Client: My target is a cold shock domain-containing protein from Sphingomonadales, possibly just one domain of it. The site is a patch of strands rich in aromatic residues, bordered by charged loops, and the binder is a nanobody.

Target: MAHGSILWFDSARGFGFIRPDMGPKDVFMHASALVDGEADPLEPGVKVEFELVQAGDGRLTAQHVLLLEKPQGRKRAARR

Starting design: EVQLVESGGGLVKPGGSLRLSCAASGFPFSDDSMAWFRQAPGKEREFVSAIRTDGSTEYADSVKGRFTISRDNAKNSLYLQMNSLRAEDTAVYYCAAIPGKIADLRDTQYVLYWGQGTLVTVSS

This is the structural model for those sequences.
């Protein structure tokens, strides 16, 4: 299991990216990977736990994404 | 269903020109940055050029001054004008869509959609 934070998430299109705590690459996340199917917005900076999976084309993808906590009093726009 | 369909590849002699097109459908084209990548046999896929939603462009050093990227949001189309072609430009060229919020257009990790590619062969 890996840890990171939401870089950004596009709810209309159903995907986004996670900035992992460790490693050089951001991780793709589809909405279907959310464990709880939570309706709450996936705001930048929200901490997550996830399973890191590498797709057949080499793309890093998150599965079983669990939200751990909201960023407290600090919201940073995710850098690109 | 998302589709990116490349066309315009072919056989051309060194010093020649080709114009590649990529027809896009099934996603909000104007919200994404668009890019060209290429892959020669036995090599990794490499960045060629990109154009952002605001029209700003990037080029790999190896193609600067010879290739020109452009987009037409009304036609959901991406283009690559390739001039002064060299043997080293021989590759399959892929159209790619990248979310408009992503700054690093050169890294394939952010590509949402790939086309199937069009072959460009530069040979005597």
């Amino acid at each position: 299991m890996a840890h990171g934070s939401i870089l950004w998430f596009d709810s209309a299109r159903g995907f986004g990216f996670i900035r992992p705590d460790m490693g050089p690459k951001d991780v793709f996340m589809h909405a279907s990977a959310l464990v709880d199917g939570e309706a709450d917005p996936l705001e930048p900076g929200v901490k997550v736990e996830f399973e890191l999976v590498q797709a057949g084309d080499g793309r890093l993808t998150a599965q079983h994404v669990l939200l751990l906590e909201k960023p407290q009093g600090r919201k940073r726009a995710a850098r690109r | 269903e998302v589709q990116l369909v490349e066309s315009g590849g072919g056989l051309v002699k060194p010093g020649g020109s080709l114009r590649l097109s990529c027809a896009a459908s099934g996603f909000p084209f104007s919200d994404d940055s668009m890019a060209w990548f290429r892959q020669a046999p036995g090599k990794e896929r490499e960045f060629v050029s990109a154009i952002r939603t605001d029209g700003s462009t990037e080029y790999a050093d190896s193609v600067k001054g010879r290739f020109t990227i452009s987009r037409d949001n009304a036609k959901n189309s991406l283009y690559l004008q390739m001039n002064s072609l060299r043997a080293e430009d021989t590759a399959v060229y892929y159209c790619a869509a990248i979310p408009g919020k992503i700054a690093d257009l050169r890294d394939t990790q952010y590509v949402l959609y790939w086309g199937q590619g069009t072959l460009v062969t530069v040979s005597s």

How do they meet?

Consultant: Every structure and outcome here is computed, with nothing measured. Numbering runs sequentially along each chain, without an antibody scheme. The binder's CDR3 loop covers target W8, F15 and F17 and reaches K25, D26 and R59. In CDR1, P28 rests against target R13, and D32 forms a salt bridge with it.

Client: The first trial is Q109->H in CDR3. The glutamine lies against target K25 and hydrogen-bonds to the backbone of D26. What happens?

Consultant: The mutation is expected to hurt. No reliable binding pose emerges, so there are no new contacts to read. A rigid ring may be unable to place a hydrogen bond where the amide does.

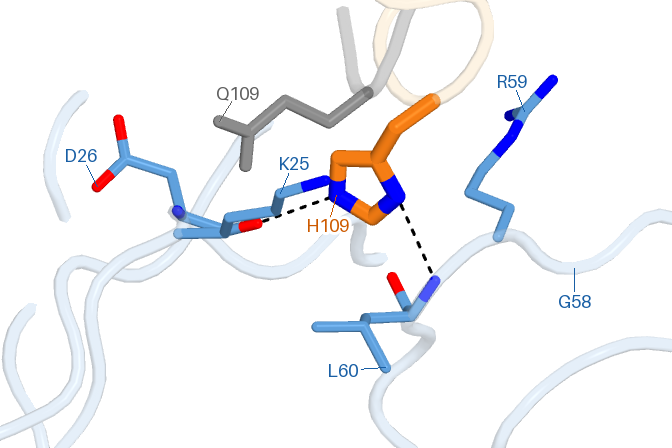
Binder Q109->H near target K25, D26 and R59, with the old side chain gray, the new one orange and target residues blue. Each close-up shows one of several predicted models, with close polar atoms joined by dashes; the text goes by what most predictions agree on, which may be fewer bonds.

Client: What about L112->R? That leucine sits against target F15.

Consultant: Expect it to hurt badly, with the binder's placement left uncertain. Arginine probably brings a charge into a spot better suited to a compact hydrocarbon.

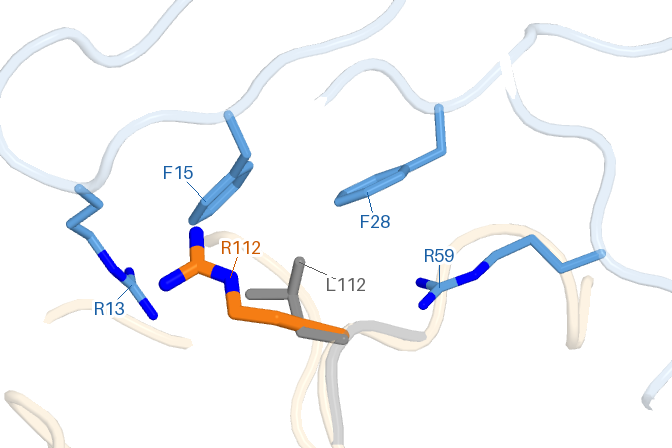
Binder L112->R beside target R13, F15 and R59.

Client: Next come P99->R and A103->Y. The proline touches target W8 and F15, while the alanine has no steady contact.

Consultant: Together they are expected to hurt greatly, and the complex is poorly defined. Losing proline's fit against two aromatic rings is a plausible cause, though the added tyrosine could contribute.

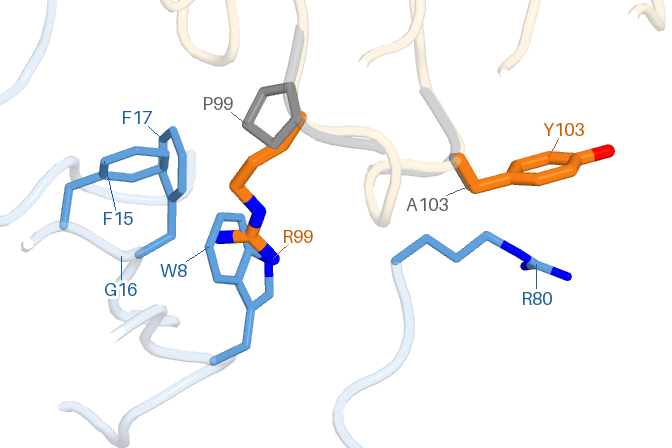
Binder P99->R and A103->Y with target W8, F15 and F17.

Client: And K101->Y with I102->E? Both original residues lean on target W8.

Consultant: This pair is expected to hurt, so the starting design stays. Without a dependable pose, I can only suggest that packing around W8 suffers, and cannot say which mutation is responsible.

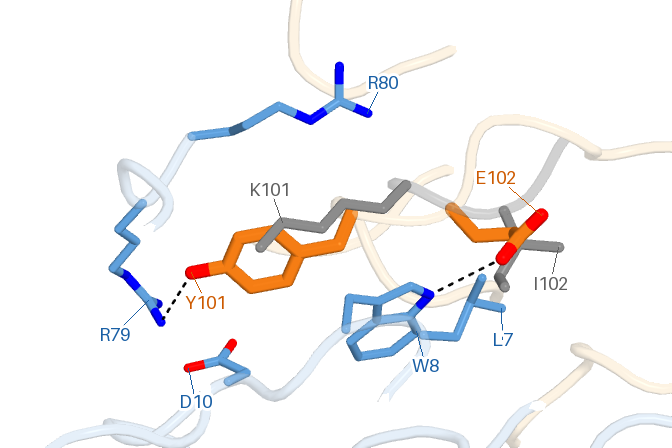
Binder K101->Y and I102->E around target L7, W8 and D10.

Client: Suppose I102->E comes with Y113->D. The isoleucine contacts target W8, and the tyrosine only grazes target R13.

Consultant: That is expected to help, and both mutations enter the best design so far. Binder E102 still lies against W8 and adds a hydrogen bond to it. D113 has no steady contact, while binder K101 gains one with target D10. A carboxylate can accept a hydrogen bond from tryptophan's ring NH, which may explain the gain, but neither mutation is tested alone.

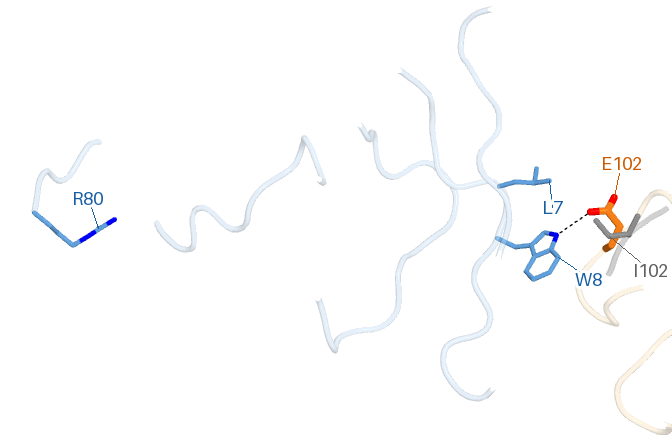
Binder I102->E next to target L7 and W8.

Client: From that design, what does K101->S do? The lysine now touches target W8 and D10.

Consultant: It is expected to hurt severely, leaving no trustworthy pose. Serine is probably too short to replace the hydrocarbon stretch that lysine lays against the tryptophan.

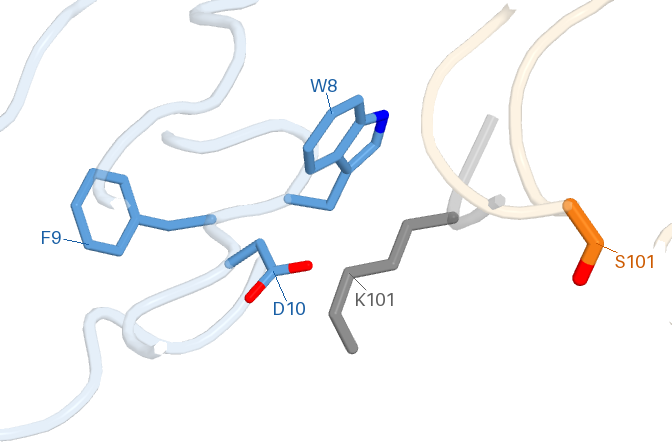
Binder K101->S facing target W8, F9 and D10.

Client: Then Y110->M with V111->D? The tyrosine rests on target F17 and D26 and hydrogen-bonds to D26. The valine makes a backbone hydrogen bond to target R59.

Consultant: These are expected to hurt a great deal, and the binding mode is unresolved. Methionine has neither the ring nor the hydroxyl, so it likely fills neither of tyrosine's roles. Aspartate keeps the backbone atoms but might disturb their position.

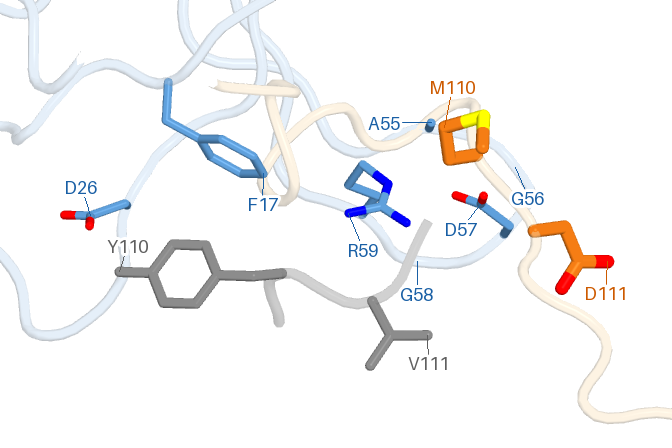
Binder Y110->M and V111->D near target F17, D26 and R59.

Client: How about E102->V and Y110->N? The glutamate touches and hydrogen-bonds to target W8, and the tyrosine spans target F17 and D26.

Consultant: Expect this to hurt badly too. No firm pose results. Valine's side chain cannot hydrogen-bond, and asparagine may be too small to reach both of tyrosine's partners. Either loss could matter.

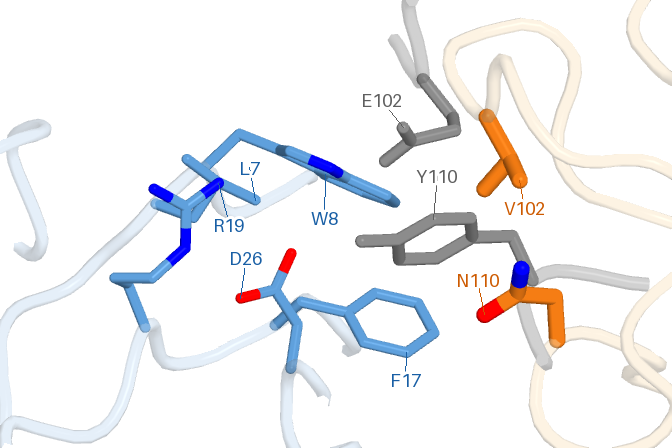
Binder E102->V and Y110->N with target W8, F17 and D26.

Client: Another trial pairs P99->Y with K101->N. The proline meets target W8 and F15, and the lysine meets W8 and D10.

Consultant: The combination is expected to hurt sharply, with no clear placement of the binder. Two contacts with W8 change at once: tyrosine may crowd the site, while asparagine offers little nonpolar surface.

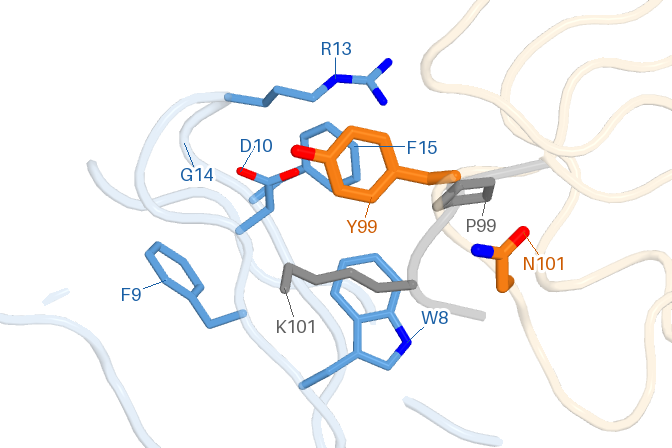
Binder P99->Y and K101->N beside target W8, D10 and F15.

Client: What of E102->W and Q109->E? The glutamate bonds to target W8. The glutamine touches target K25, bonds to the D26 backbone and, in this design, has a backbone hydrogen bond to R59.

Consultant: They are expected to hurt heavily, and the new contacts cannot be read. Tryptophan removes the acceptor at binder position 102. At 109, glutamate lacks the amide donor and puts a negative charge near target D26, which may outweigh any attraction to K25.

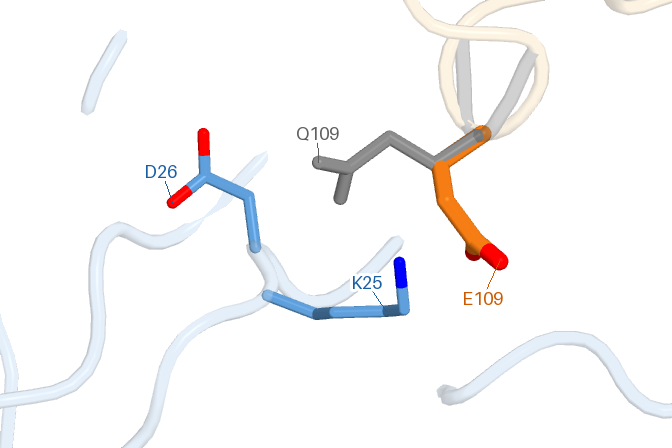
Binder Q109->E alongside target K25 and D26.

Client: Consider Y110->T with L112->F. The tyrosine contacts target F17 and D26, and the leucine contacts F15.

Consultant: This is expected to hurt greatly, and yields no convincing complex. Threonine probably falls short of tyrosine's reach, and phenylalanine may not fit the leucine's space. Their effects cannot be separated.

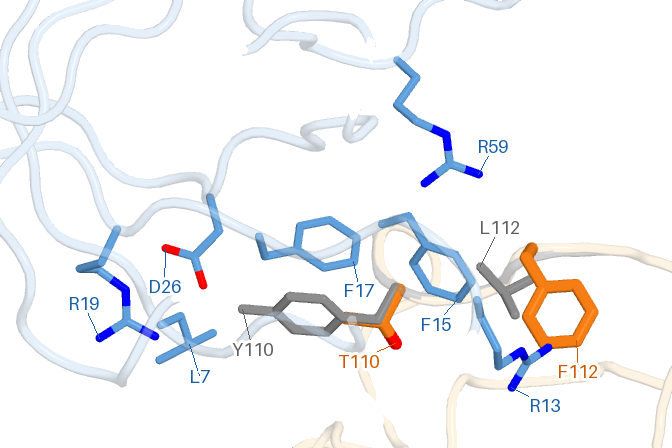
Binder Y110->T and L112->F among target F15, F17 and D26.

Client: And P99->Y with V111->W? The proline lies on target W8 and F15, and the valine has its backbone bond to target R59.

Consultant: Both together are expected to hurt severely. The pose is uncertain, but two large rings replacing small residues could well distort CDR3.

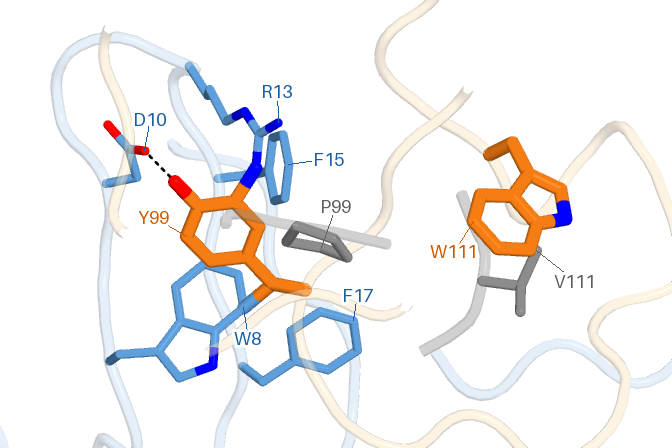
Binder P99->Y and V111->W with target W8, F15 and F17.

Client: What if P99->S accompanies K101->R? Both old residues touch target W8, with the proline also on F15 and the lysine on D10.

Consultant: It is expected to hurt, though less drastically. Binder S99 keeps W8 but loses F15. R101 retains the lysine's contacts and adds a hydrogen bond to the backbone of target F9, while binder D107 gains a salt bridge with target K25. Those polar additions apparently fail to offset something else, perhaps the lost F15 contact or proline's rigidity.

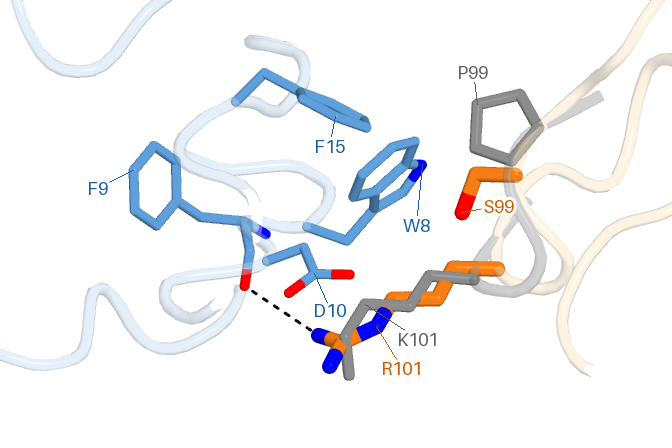
Binder P99->S and K101->R near target W8, F9, D10 and F15.

Client: How does K101->N fare alone, replacing the lysine against target W8 and D10?

Consultant: By itself it is expected to hurt badly, with no settled pose. As with serine, a short polar side chain seems a poor cover for the tryptophan.

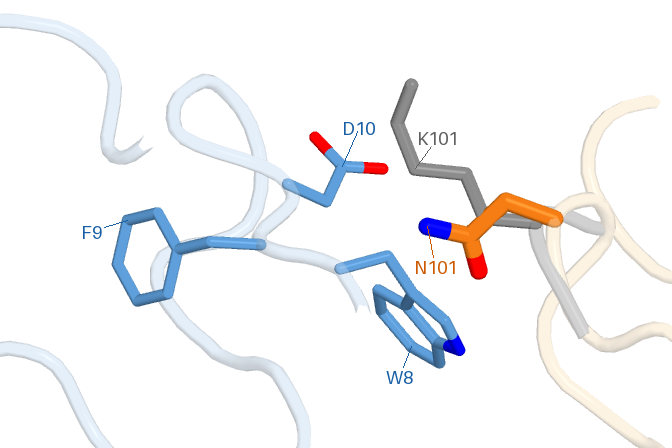
Binder K101->N opposite target W8, F9 and D10.

Client: Now take K101->D and Y110->K. The lysine sits by target W8 and D10, and the tyrosine by F17 and D26.

Consultant: Expect them to hurt a great deal. The binder has no reliable placement. Aspartate may repel target D10, and although lysine could pair with D26, it offers F17 no aromatic ring.

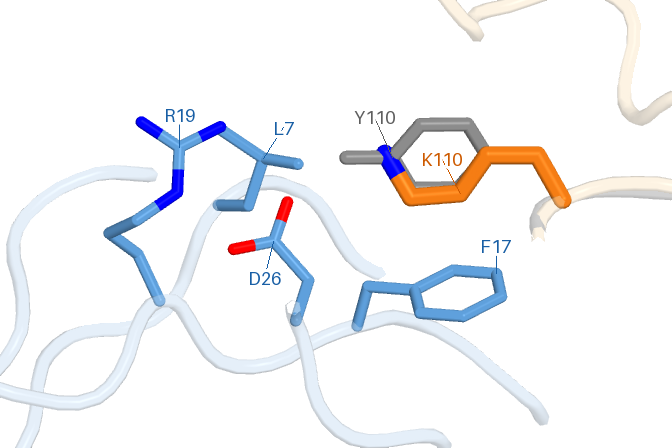
Binder Y110->K near target F17, R19 and D26.

Client: What about K101->Y alone, at that same contact with target W8 and D10?

Consultant: That is expected to hurt strongly, again without a credible pose. Size alone therefore seems insufficient here, and a broad, stiff ring may not fit where a flexible chain does.

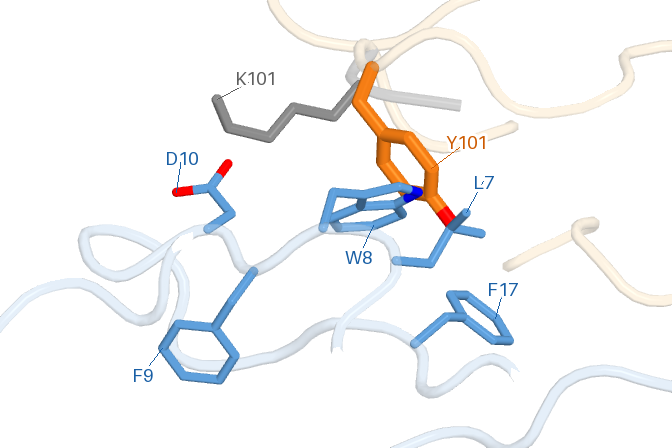
Binder K101->Y beside target W8, F9 and D10.

Client: And Q109->N? The glutamine rests on target K25, bonds to the D26 backbone and has the backbone bond to R59.

Consultant: This mutation is expected to help, and it joins the best design so far. Asparagine makes the same contacts, so they do not explain the gain. Possibly an amide on a shorter chain gives up less freedom when it settles into place.

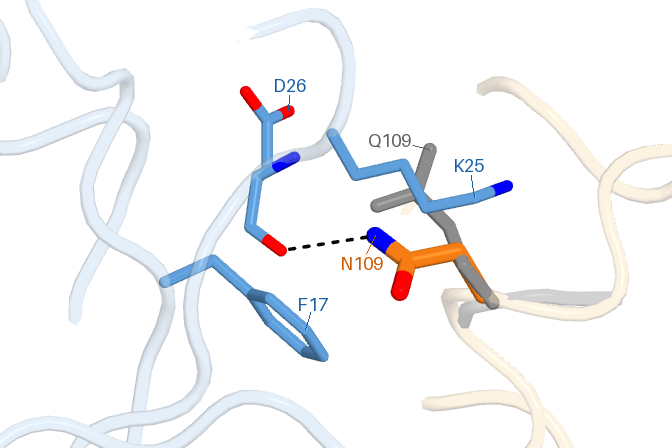
Binder Q109->N with target F17, K25 and D26.

Client: On that background, what do K101->L and A103->S do? The lysine here touches target W8, F9 and D10, and the alanine has no lasting contact.

Consultant: They are expected to help, and both are carried forward. Binder L101 lies against W8 and D10 but no longer F9, while S103 has no steady partner. Leucine may supply the aliphatic surface that W8 favors, suggesting that lysine's charge is dispensable. An indirect effect of the serine remains possible.

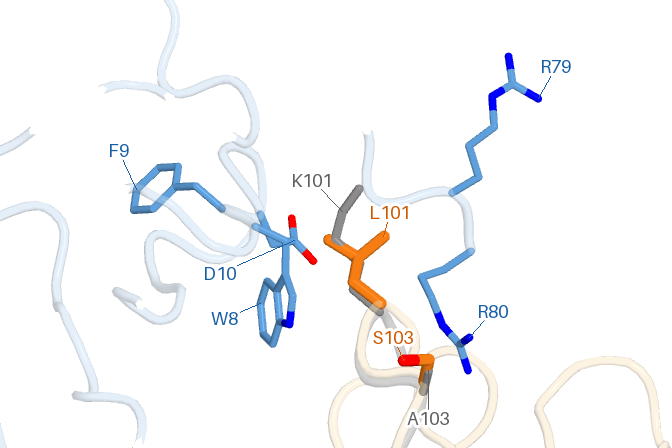
Binder K101->L and A103->S around target W8, F9 and D10.

Client: How about P99->E with L112->I? The proline contacts target W8 and F15, and the leucine shares F15.

Consultant: The pair is expected to hurt greatly, and no dependable pose emerges. A charge in proline's place probably suits the aromatic patch poorly, though isoleucine's different branching could also matter.

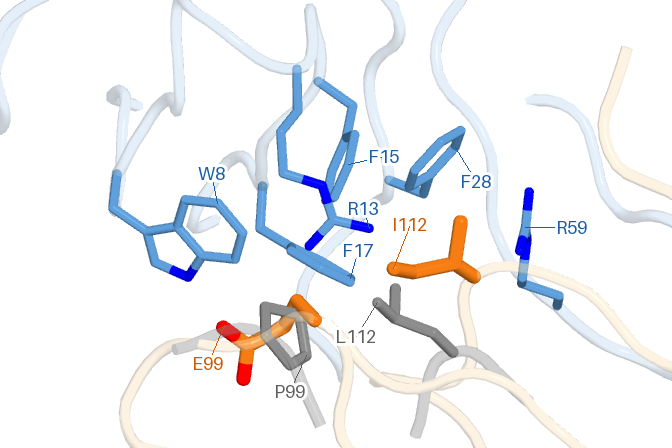
Binder P99->E and L112->I near target W8, F15 and F17.

Client: Which design comes out best overall?

Consultant: The one carrying K101->L, I102->E, A103->S, Q109->N and Y113->D. Its predicted binding is far better than the starting design's, with moderate confidence in the modelled interface.

Final design: EVQLVESGGGLVKPGGSLRLSCAASGFPFSDDSMAWFRQAPGKEREFVSAIRTDGSTEYADSVKGRFTISRDNAKNSLYLQMNSLRAEDTAVYYCAAIPGLESDLRDTNYVLDWGQGTLVTVSS

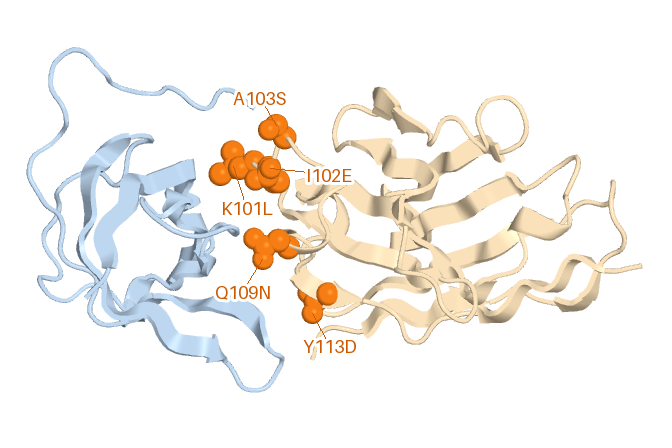
The whole final complex, with the target pale blue, the binder pale orange and side chains that differ from the start as orange spheres.

Client: So what does this target want from a binder?

Consultant: The predictions favor compact nonpolar side chains on the aromatic patch: binder P99 against target W8 and F15, L101 against W8, and L112 against F15. Beside these they favor well-placed hydrogen bonds, with binder E102 accepting one from target W8 and the short amide N109 reaching the D26 backbone. Binder Y110 supplies a ring for target F17 and a hydrogen bond to D26, while V111 holds a backbone bond to target R59. Binder P28 and D32 keep their contacts with target R13, although no trial varies them.

The predictions argue against short polar residues or tyrosine at binder position 101, histidine at 109 and arginine at 112. Every trial replacing P99, Y110 or V111 also fares worse, always alongside a second mutation, so keeping those three is the cautious choice.